The difficulty of this site lay in its mixture of chemistry. An acidic stretch of strand ran beside greasy side chains, while a neighboring helix and loop carried positive charge and an exposed aromatic ring. A binder had to answer each charge with its opposite, and still lie close enough to cover the greasy parts.

The target was a DUF3343 domain-containing protein from Tissierellia, and the binder was a nanobody. The structures and outcomes described here were all computed, not measured; they are likely, but no experiment has verified them.

Target sequence: MEFDCIITFDTMSYVLKFEKVLKQNNIKVQLKPVPREFSSSCGTCGAIYSEDLEKALSICKSEKIRYDEIFQLNK
Starting nanobody sequence: QVQLQESGGGLVQAGGSLRLSCKASGITVSNATMTWYRQAPGKERELVALILRRGGIFTVDSVKGRFTISRDNVQNTVYLEMNNLKPEDTAVYYCNADDLRTFTDYWGQGTQVTVSS

Here is the predicted structure of the unmutated complex.
């Protein structure tokens, strides 16, 4: 199953922290260039499975990670 | 002080429709991730739909096509339009505001939705 959800961030610092804390919580994540059809302040996004989104956002709240937008890739 | 006030819940027959409202004060809804959650008796609270600061929307698969989240920035209010309601949609629905500028989130008191068969 391919990653189907991307999350963009205000800064590179946030995307790096996002990857770190998701990995620490055993959530699969891959950093990717933001697809060119989307505009973003930071050119790197995090890709996850959409079934992990609620947990990922909960972690962002607790870790004070400011995400920007969420896009689903396959729907 | 930040307050979220849900309204629009009630008793409805299966197949019916309701629109929930979440009126915010002390926070601007376009500066937060606004999320509707629900909690059925004996179950954990679950995410239903959210709308992000820039208007991006996510809706869980179990309600996709039936529930629509929206936001009115002038009224500082978030809505959940619920159509084709089913008994399994019965729950207390909560509005949550996650203020990404202060990393503080706020909860409303909840509004009961009961769908009879």
């Amino acid at each position: 199953m391919e990653f189907d959800c991307i999350i963009t961030f205000d800064t590179m610092s946030y995307v790096l922290k996002f990857e770190k804390v998701l990995k620490q919580n055993n959530i699969k994540v891959q950093l990717k260039p933001v697809p060119r059809e989307f505009s973003s302040s930071c050119g790197t996004c995090g890709a996850i499975y959409s079934e992990d989104l609620e947990k990922a956002l909960s972690i962002c709240k607790s870790e004070k990670i400011r995400y920007d937008e969420i896009f689903q890739l396959n729907k | 002080q930040v307050q979220l006030q849900e309204s629009g819940g009630g008793l409805v027959q299966a197949g019916g429709s309701l629109r929930l409202s979440c009126k915010a004060s002390g926070i601007t809804v376009s500066n937060a991730t606004m999320t509707w959650y629900r909690q059925a008796p004996g179950k954990e609270r679950e995410l239903v739909a959210l709308i992000l600061r820039r208007g991006g929307i996510f809706t869980v698969d179990s309600v996709k096509g039936r529930f629509t989240i929206s936001r009115d920035n002038v009224q500082n209010t978030v809505y959940l339009e619920m159509n084709n309601l089913k008994p399994e949609d019965t729950a207390v629905y909560y509005c949550n505001a996650d203020d990404l500028r202060t990393f503080t989130d706020y909860w409303g008191q909840g509004t009961q939705v009961t769908v009879s068969s």

Residues were numbered sequentially along each chain, not by an antibody scheme. In the starting model, the binder's CDR2 lay along the target's strand. Arg53 and Arg54 formed salt bridges with target Asp68, Leu52 covered Tyr67 and Ile70, and Phe58 sat against Leu53 and Gln72. CDR3 covered the positive side: Leu100 and Phe103 lay over the Lys64–Tyr67 loop, and Asp105 paired with Lys61. Thr33 in CDR1 hydrogen-bonded to Tyr67, and framework Leu47 met Glu54.

The first design, G55K/D98P, was expected to be a far weaker binder than the starting nanobody, which remained the current lead. Gly55 in CDR2 had sat at the edge of target Glu69, and Asp98 in CDR3 near Lys61 and Tyr67. The model did not place the new complex reliably, so its contacts could not explain the drop, and the two substitutions could not be separated.

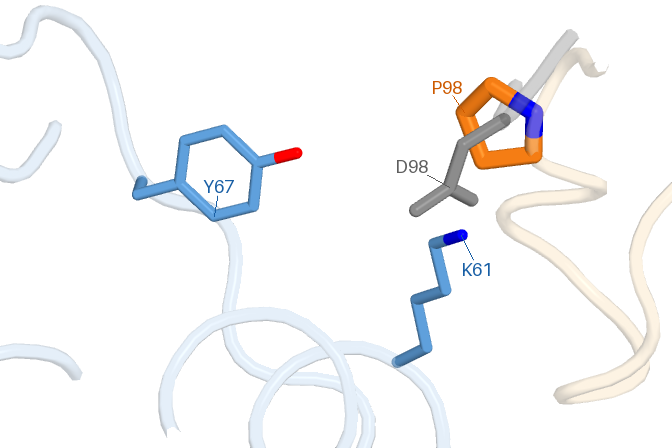
Close-up of D98P, laid onto the earlier design's pose, near target Lys61 and Tyr67; the old side chain is gray, the new one orange and the target blue. Here and below, any dashes link polar atoms that lie close in one sampled model; the description keeps to bonds found in a majority of the models.

G55E was predicted to be tolerated, ranking about level with the current lead, which was kept. The glycine had made only marginal contact with target Glu69, and the glutamate made no lasting contact at all. An acid would not be expected to gain from an acidic neighbor, but here it seemed to stay clear of it.

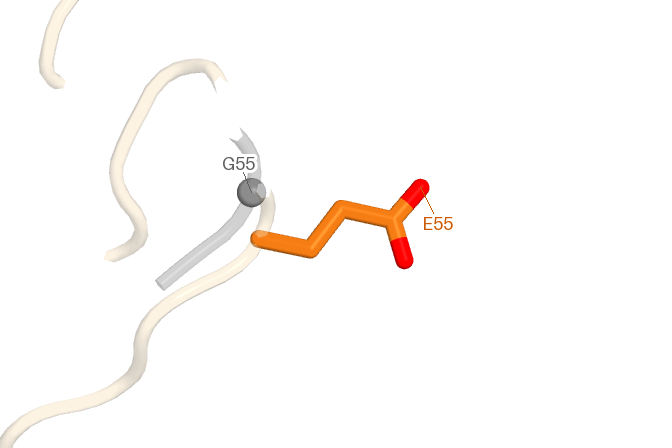
Close-up of G55E, with no target residue close enough to be drawn.

L52A was predicted to be strongly advantageous, and it became the current lead. Leu52, in CDR2, had covered target Tyr67 and Ile70; Ala52 rested against Glu69 instead. Around it, Leu50 now reached Ile70, the backbone of Arg53 hydrogen-bonded to Glu69, and the side chain of Arg54 hydrogen-bonded to the backbone of Ser39. The likely reason is size: a smaller residue may have let the rest of CDR2 settle closer to the strand.

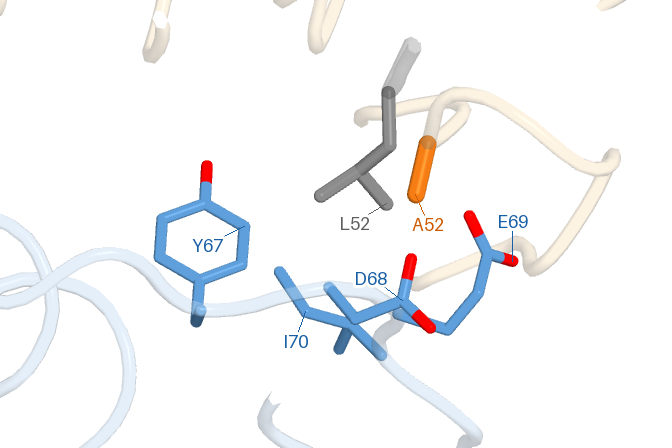
Close-up of L52A beside target Tyr67, Asp68, Glu69 and Ile70.

R53Y/R54P ranked far lower than the current lead and was not carried forward. Both arginines had formed salt bridges with target Asp68 and backbone hydrogen bonds to Glu69, and Arg54 also held the backbone of Ser39. The substitutions removed both positive charges facing this acidic pair, which may account for much of the loss. The predicted pose was too uncertain to show more, or to divide the blame.

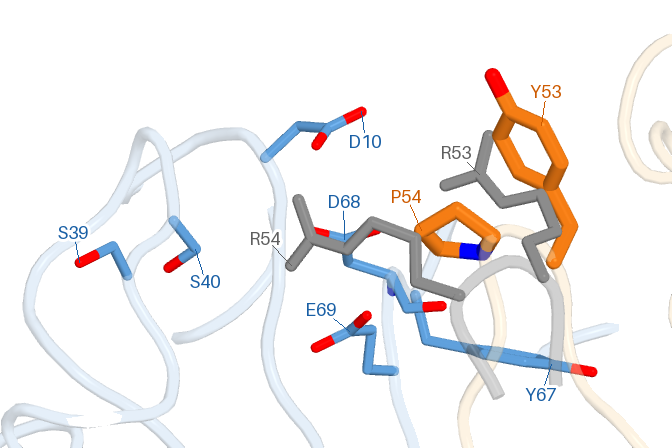
Close-up of R53Y and R54P near target Asp10, Ser39, Ser40, Tyr67, Asp68 and Glu69.

With D105Q, the calculation saw essentially no change, and the current lead stayed in place. Asp105, in CDR3, had formed a salt bridge with target Lys61 while lying against it. Gln105 kept the contact but not the charge pairing, which suggests that this salt bridge contributed little overall.

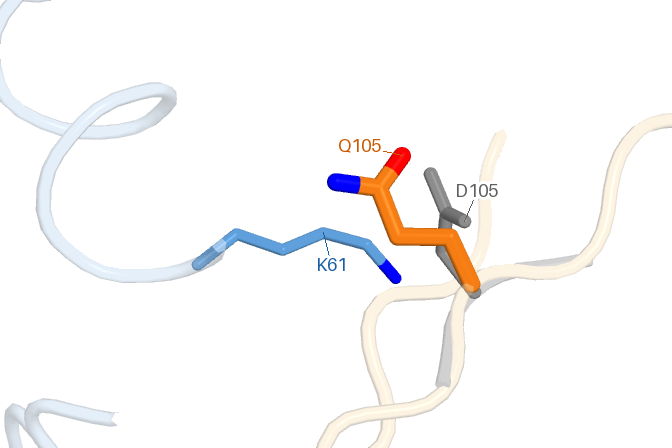
Close-up of D105Q beside target Lys61.

F103M was also predicted to be neutral, so the current lead was retained. Phe103 had covered target Lys64, Ile65 and Arg66 from CDR3, and Met103 covered the same residues. Both side chains are large and greasy, so an aromatic ring did not appear essential here.

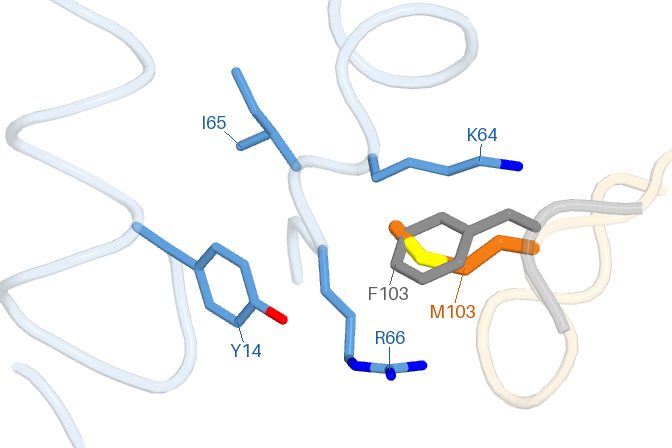
Close-up of F103M near target Tyr14, Lys64, Ile65 and Arg66.

T102Q ranked level with the current lead and did not replace it. Neither Thr102 nor Gln102 made a lasting contact with the target from this CDR3 position, which fits the absence of any effect.

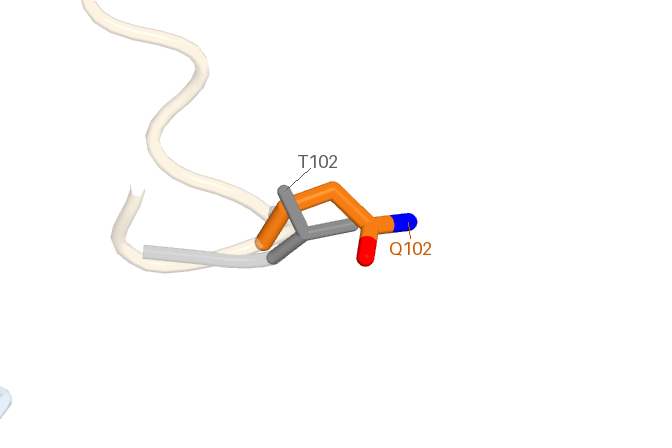
Close-up of T102Q, with no target residue close enough to be drawn.

G56S was expected to be a stronger binder, and it became the current lead. Gly56, in CDR2, had offered target Glu69 only a backbone hydrogen bond. Ser56 kept that bond, while its side chain added hydrogen bonds to Glu69 and to the backbone of Ile70 and touched Phe71. A small polar side chain probably suited this spot because it could bond to the strand without demanding much room. Phe58 also gained contact with Ile70.

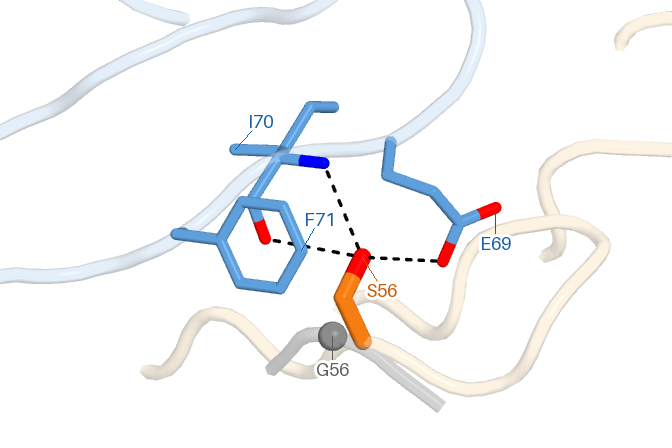
Close-up of G56S beside target Glu69, Ile70 and Phe71.

L100F was disfavored by the calculation, and the current lead was kept. Leu100, in CDR3, had lain against target Arg66 and Tyr67, with a backbone hydrogen bond to Arg66. Phe100 kept the backbone bond but lost the side-chain packing, and the hydrogen bonds from Thr33 and Arg53 to Tyr67 disappeared too. The bulkier ring may have fitted poorly in this space.

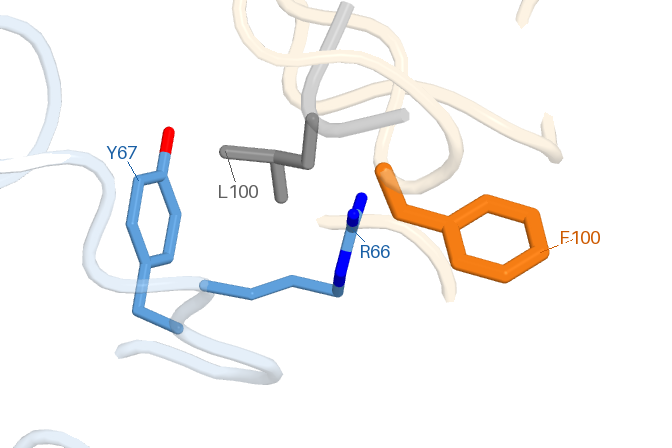
Close-up of L100F near target Arg66 and Tyr67.

R54K was predicted to be tolerated, with no real change in rank, and was not carried forward. Lys54 preserved the salt bridge with target Asp68 and the contacts with Glu69, losing only the side-chain hydrogen bond to the backbone of Ser39. Positive charge therefore seemed to matter more here than that extra bond.

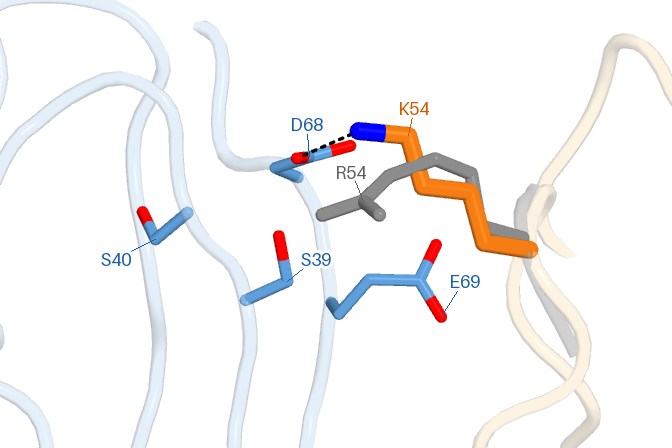
Close-up of R54K near target Ser39, Ser40, Asp68 and Glu69.

F103Q was expected to be a weaker binder than the current lead, which stayed unchanged. Where Phe103 had covered target Lys64, Ile65 and Arg66, Gln103 touched only Lys64, adding a side-chain hydrogen bond to its backbone. One polar bond probably did not repay the lost greasy cover. Contacts made by Ala52, Arg53 and Gly55 with the acidic side of the site were also lost.

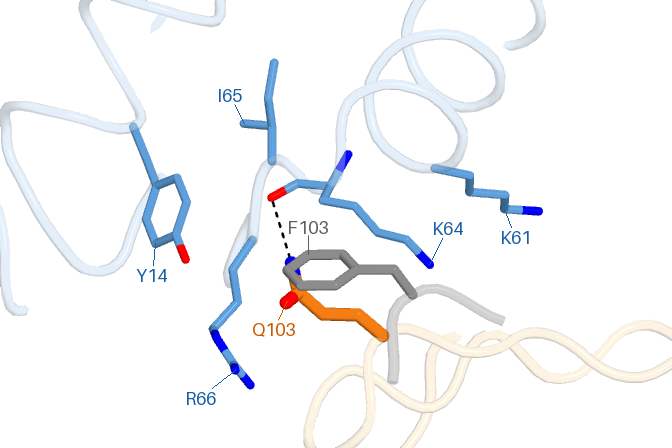
Close-up of F103Q near target Tyr14, Lys61, Lys64, Ile65 and Arg66.

R54E was predicted to be severely damaging, and the current lead was retained. The substitution replaced a positive charge with a negative one, close to target Glu69. The salt bridge with Asp68 and the hydrogen bonds to Ser39 and Glu69 were gone. Arg53 picked up a salt bridge with Glu69, but this did not rescue the design; repulsion between like charges is the likely reason.

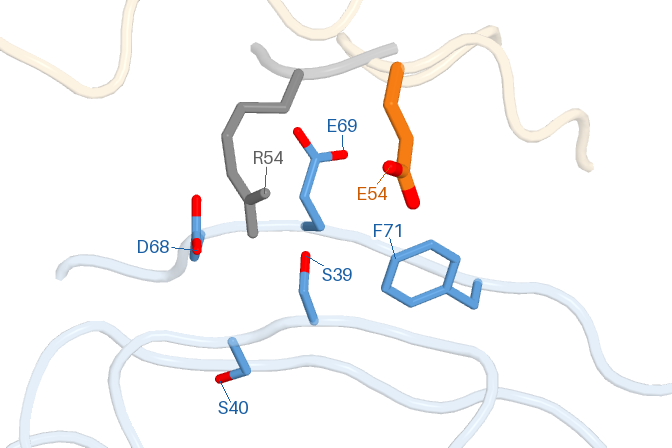
Close-up of R54E near target Ser39, Ser40, Asp68, Glu69 and Phe71.

A52D/D105E ranked lower than the current lead and was set aside. Asp52 still lay against target Glu69 and gained a side-chain hydrogen bond to the backbone of Ile70, while Glu105 kept the salt bridge with Lys61. Nearby, however, Arg53 and Arg54 lost hydrogen bonds to Glu69, and Arg54 released Ser39. A new acid beside Glu69 may have been unwelcome, but the pair did not isolate its effect.

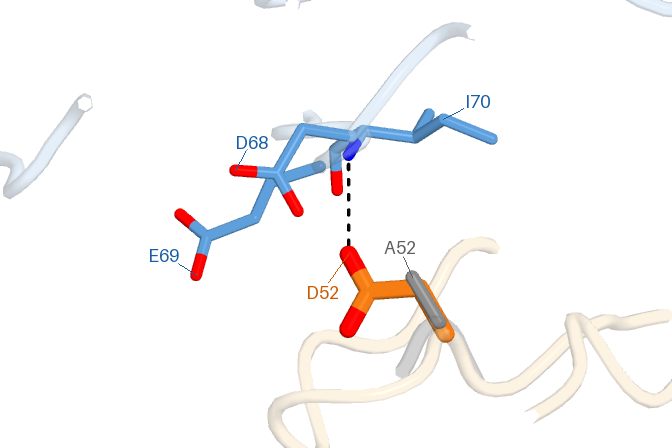
Close-up of A52D near target Asp68, Glu69 and Ile70.

A32V/D98Y was favored by the calculation and became the current lead. Residue 32, in CDR1, made no lasting target contact before or after. At position 98, in CDR3, the aspartate's hydrogen bond to target Tyr67 gave way to a tyrosine lying against both Lys61 and Tyr67, while Phe103 lost its contact with Ile65. The broader aromatic surface may have helped, though the contribution of Val32 was not separated.

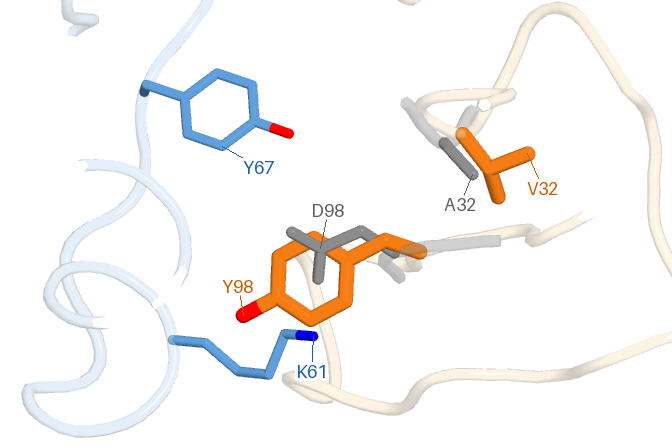
Close-up of A32V and D98Y near target Lys61 and Tyr67.

R54N/G55Y was expected to be a far weaker binder, leaving the current lead in place. Asn54 kept hydrogen bonds to target Glu69 but, being uncharged, lost the salt bridge with Asp68, as well as the bond to Ser39. Tyr55 found no lasting contact, and the backbone bond from Gly55 to Glu69 vanished. The lost charge is a plausible cause, but the tyrosine could have contributed.

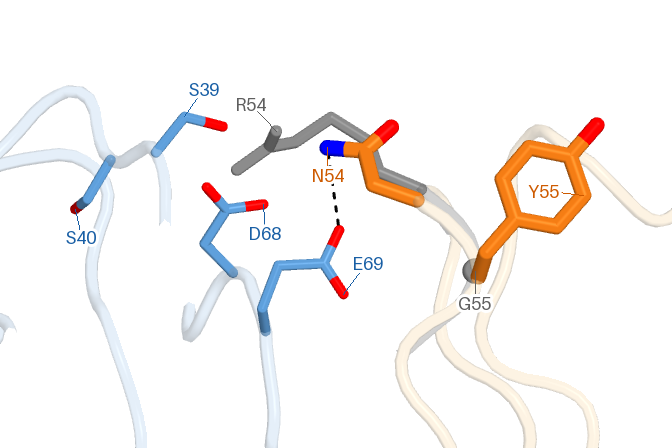
Close-up of R54N and G55Y near target Ser39, Ser40, Asp68 and Glu69.

F58L/D105R fell far below the current lead and was not adopted. Phe58, in CDR2, had filled a largely greasy area formed by target Cys5, Ser50, Leu53, Ile70 and Gln72, while Asp105 had paired with Lys61. Leucine is smaller than phenylalanine, and arginine would bring like charge towards Lys61. Either could have hurt, but the pose was too unreliable to tell which did.

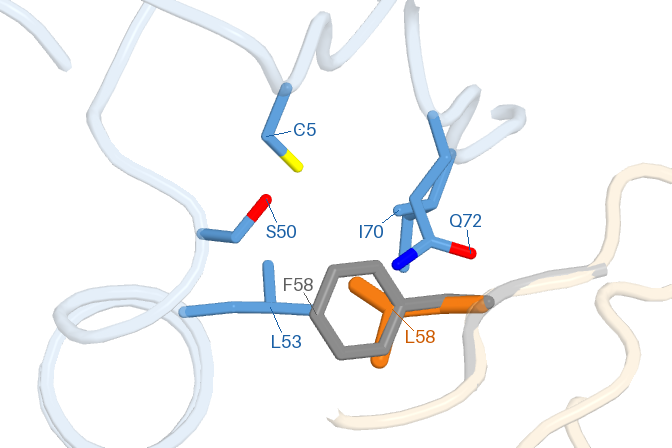
Close-up of F58L, laid onto the earlier design's pose, near target Cys5, Ser50, Leu53, Ile70 and Gln72.

A52H was predicted to be highly damaging, so the current lead stayed. His52 made more local contact than Ala52, touching target Asp68 and Glu69 and hydrogen-bonding to the backbone of Asp68. Yet Thr33 lost its bond to Tyr67, and Arg53 lost its bonds to Tyr67 and Glu69. The larger side chain probably disturbed its neighbors more than it helped.

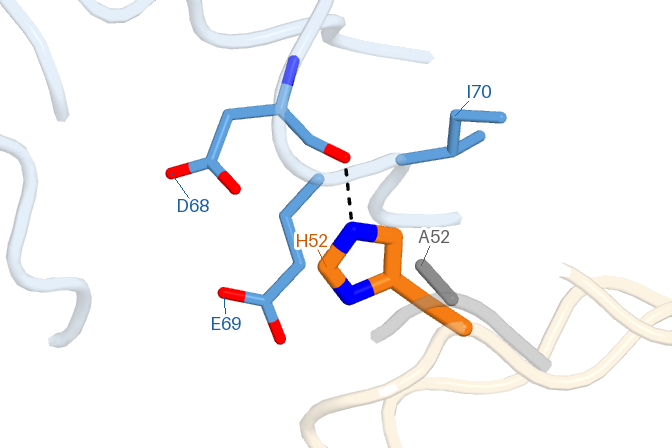
Close-up of A52H near target Asp68, Glu69 and Ile70.

Y98V was expected to be a weaker binder than the current lead, which was kept. Tyr98 had lain against target Lys61 and Tyr67; the smaller, non-aromatic Val98 only grazed Tyr67. Phe103 regained Ile65, but Thr33 and Arg53 lost hydrogen bonds to Tyr67. The result supported a broad aromatic side chain at this position.

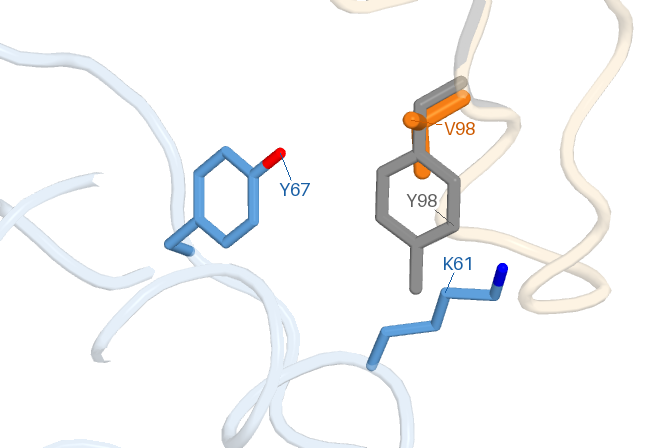
Close-up of Y98V near target Lys61 and Tyr67.

R53Y, this time alone, ranked far lower, and the current lead remained unchanged. Tyr53 still hydrogen-bonded to target Asp68 and lay against it, but could not replace the arginine's salt bridge. Bonds to Tyr67 and Glu69 were lost, along with Arg54's bonds to Ser39 and Glu69. Loss of positive charge is the simplest explanation.

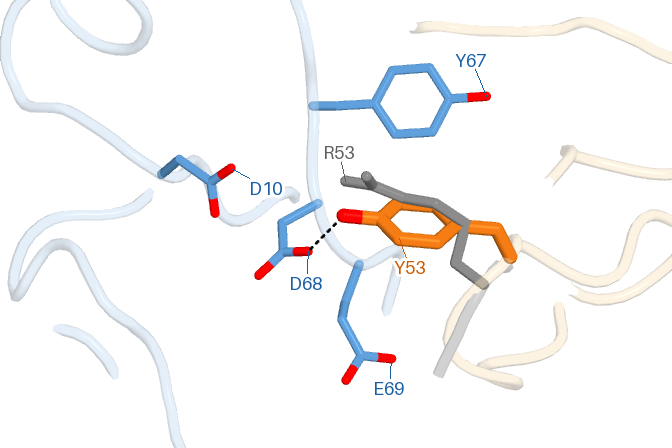
Close-up of R53Y near target Asp10, Tyr67, Asp68 and Glu69.

The best design overall was therefore the one carrying A32V, L52A, G56S and D98Y, predicted to be a far stronger binder than the starting nanobody.

Best nanobody sequence: QVQLQESGGGLVQAGGSLRLSCKASGITVSNVTMTWYRQAPGKERELVALIARRGSIFTVDSVKGRFTISRDNVQNTVYLEMNNLKPEDTAVYYCNAYDLRTFTDYWGQGTQVTVSS

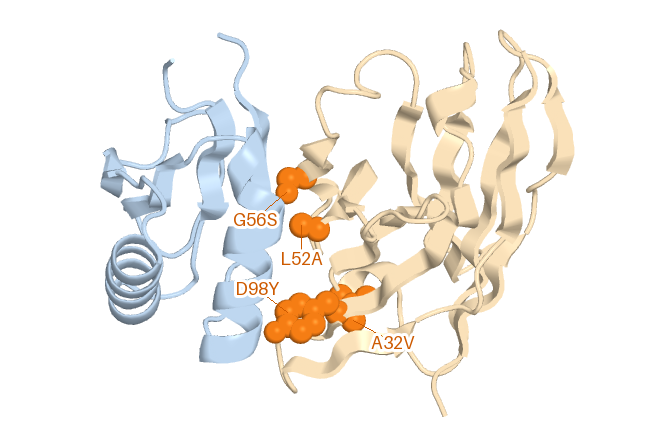
The whole complex, with the target in pale blue, the binder in pale orange and the side chains that differ from the start as orange spheres.

For this target, the predictions favored a CDR2 that brought positive charge to Asp68 and Glu69 without crowding the strand. Position 53 called for arginine, since tyrosine alone was heavily penalized. Position 54 accepted arginine or lysine, but not glutamate. Between the strand and these arginines, position 52 favored small alanine over leucine or histidine; aspartate there also fared worse, though only alongside D105E. Serine suited position 56, where it could bond to the strand. Glycine remained the safest choice at 55: glutamate was tolerated in the starting design, while lysine and tyrosine appeared only in failed pairs. Phenylalanine at 58 was worth keeping for its greasy cover, although its replacement was never tested alone.

On the CDR3 side, the predictions favored tyrosine at 98 against Lys61 and Tyr67, leucine rather than phenylalanine at 100, and a large greasy residue, phenylalanine or methionine, at 103. Position 105 was more forgiving, since aspartate and glutamine ranked alike, but arginine facing Lys61 was a risk seen only in a failed pair. Above all, the predictions warned against acids facing Glu69 at position 54, bulk at position 52, and trading greasy cover over the Lys64–Arg66 loop for a single polar bond.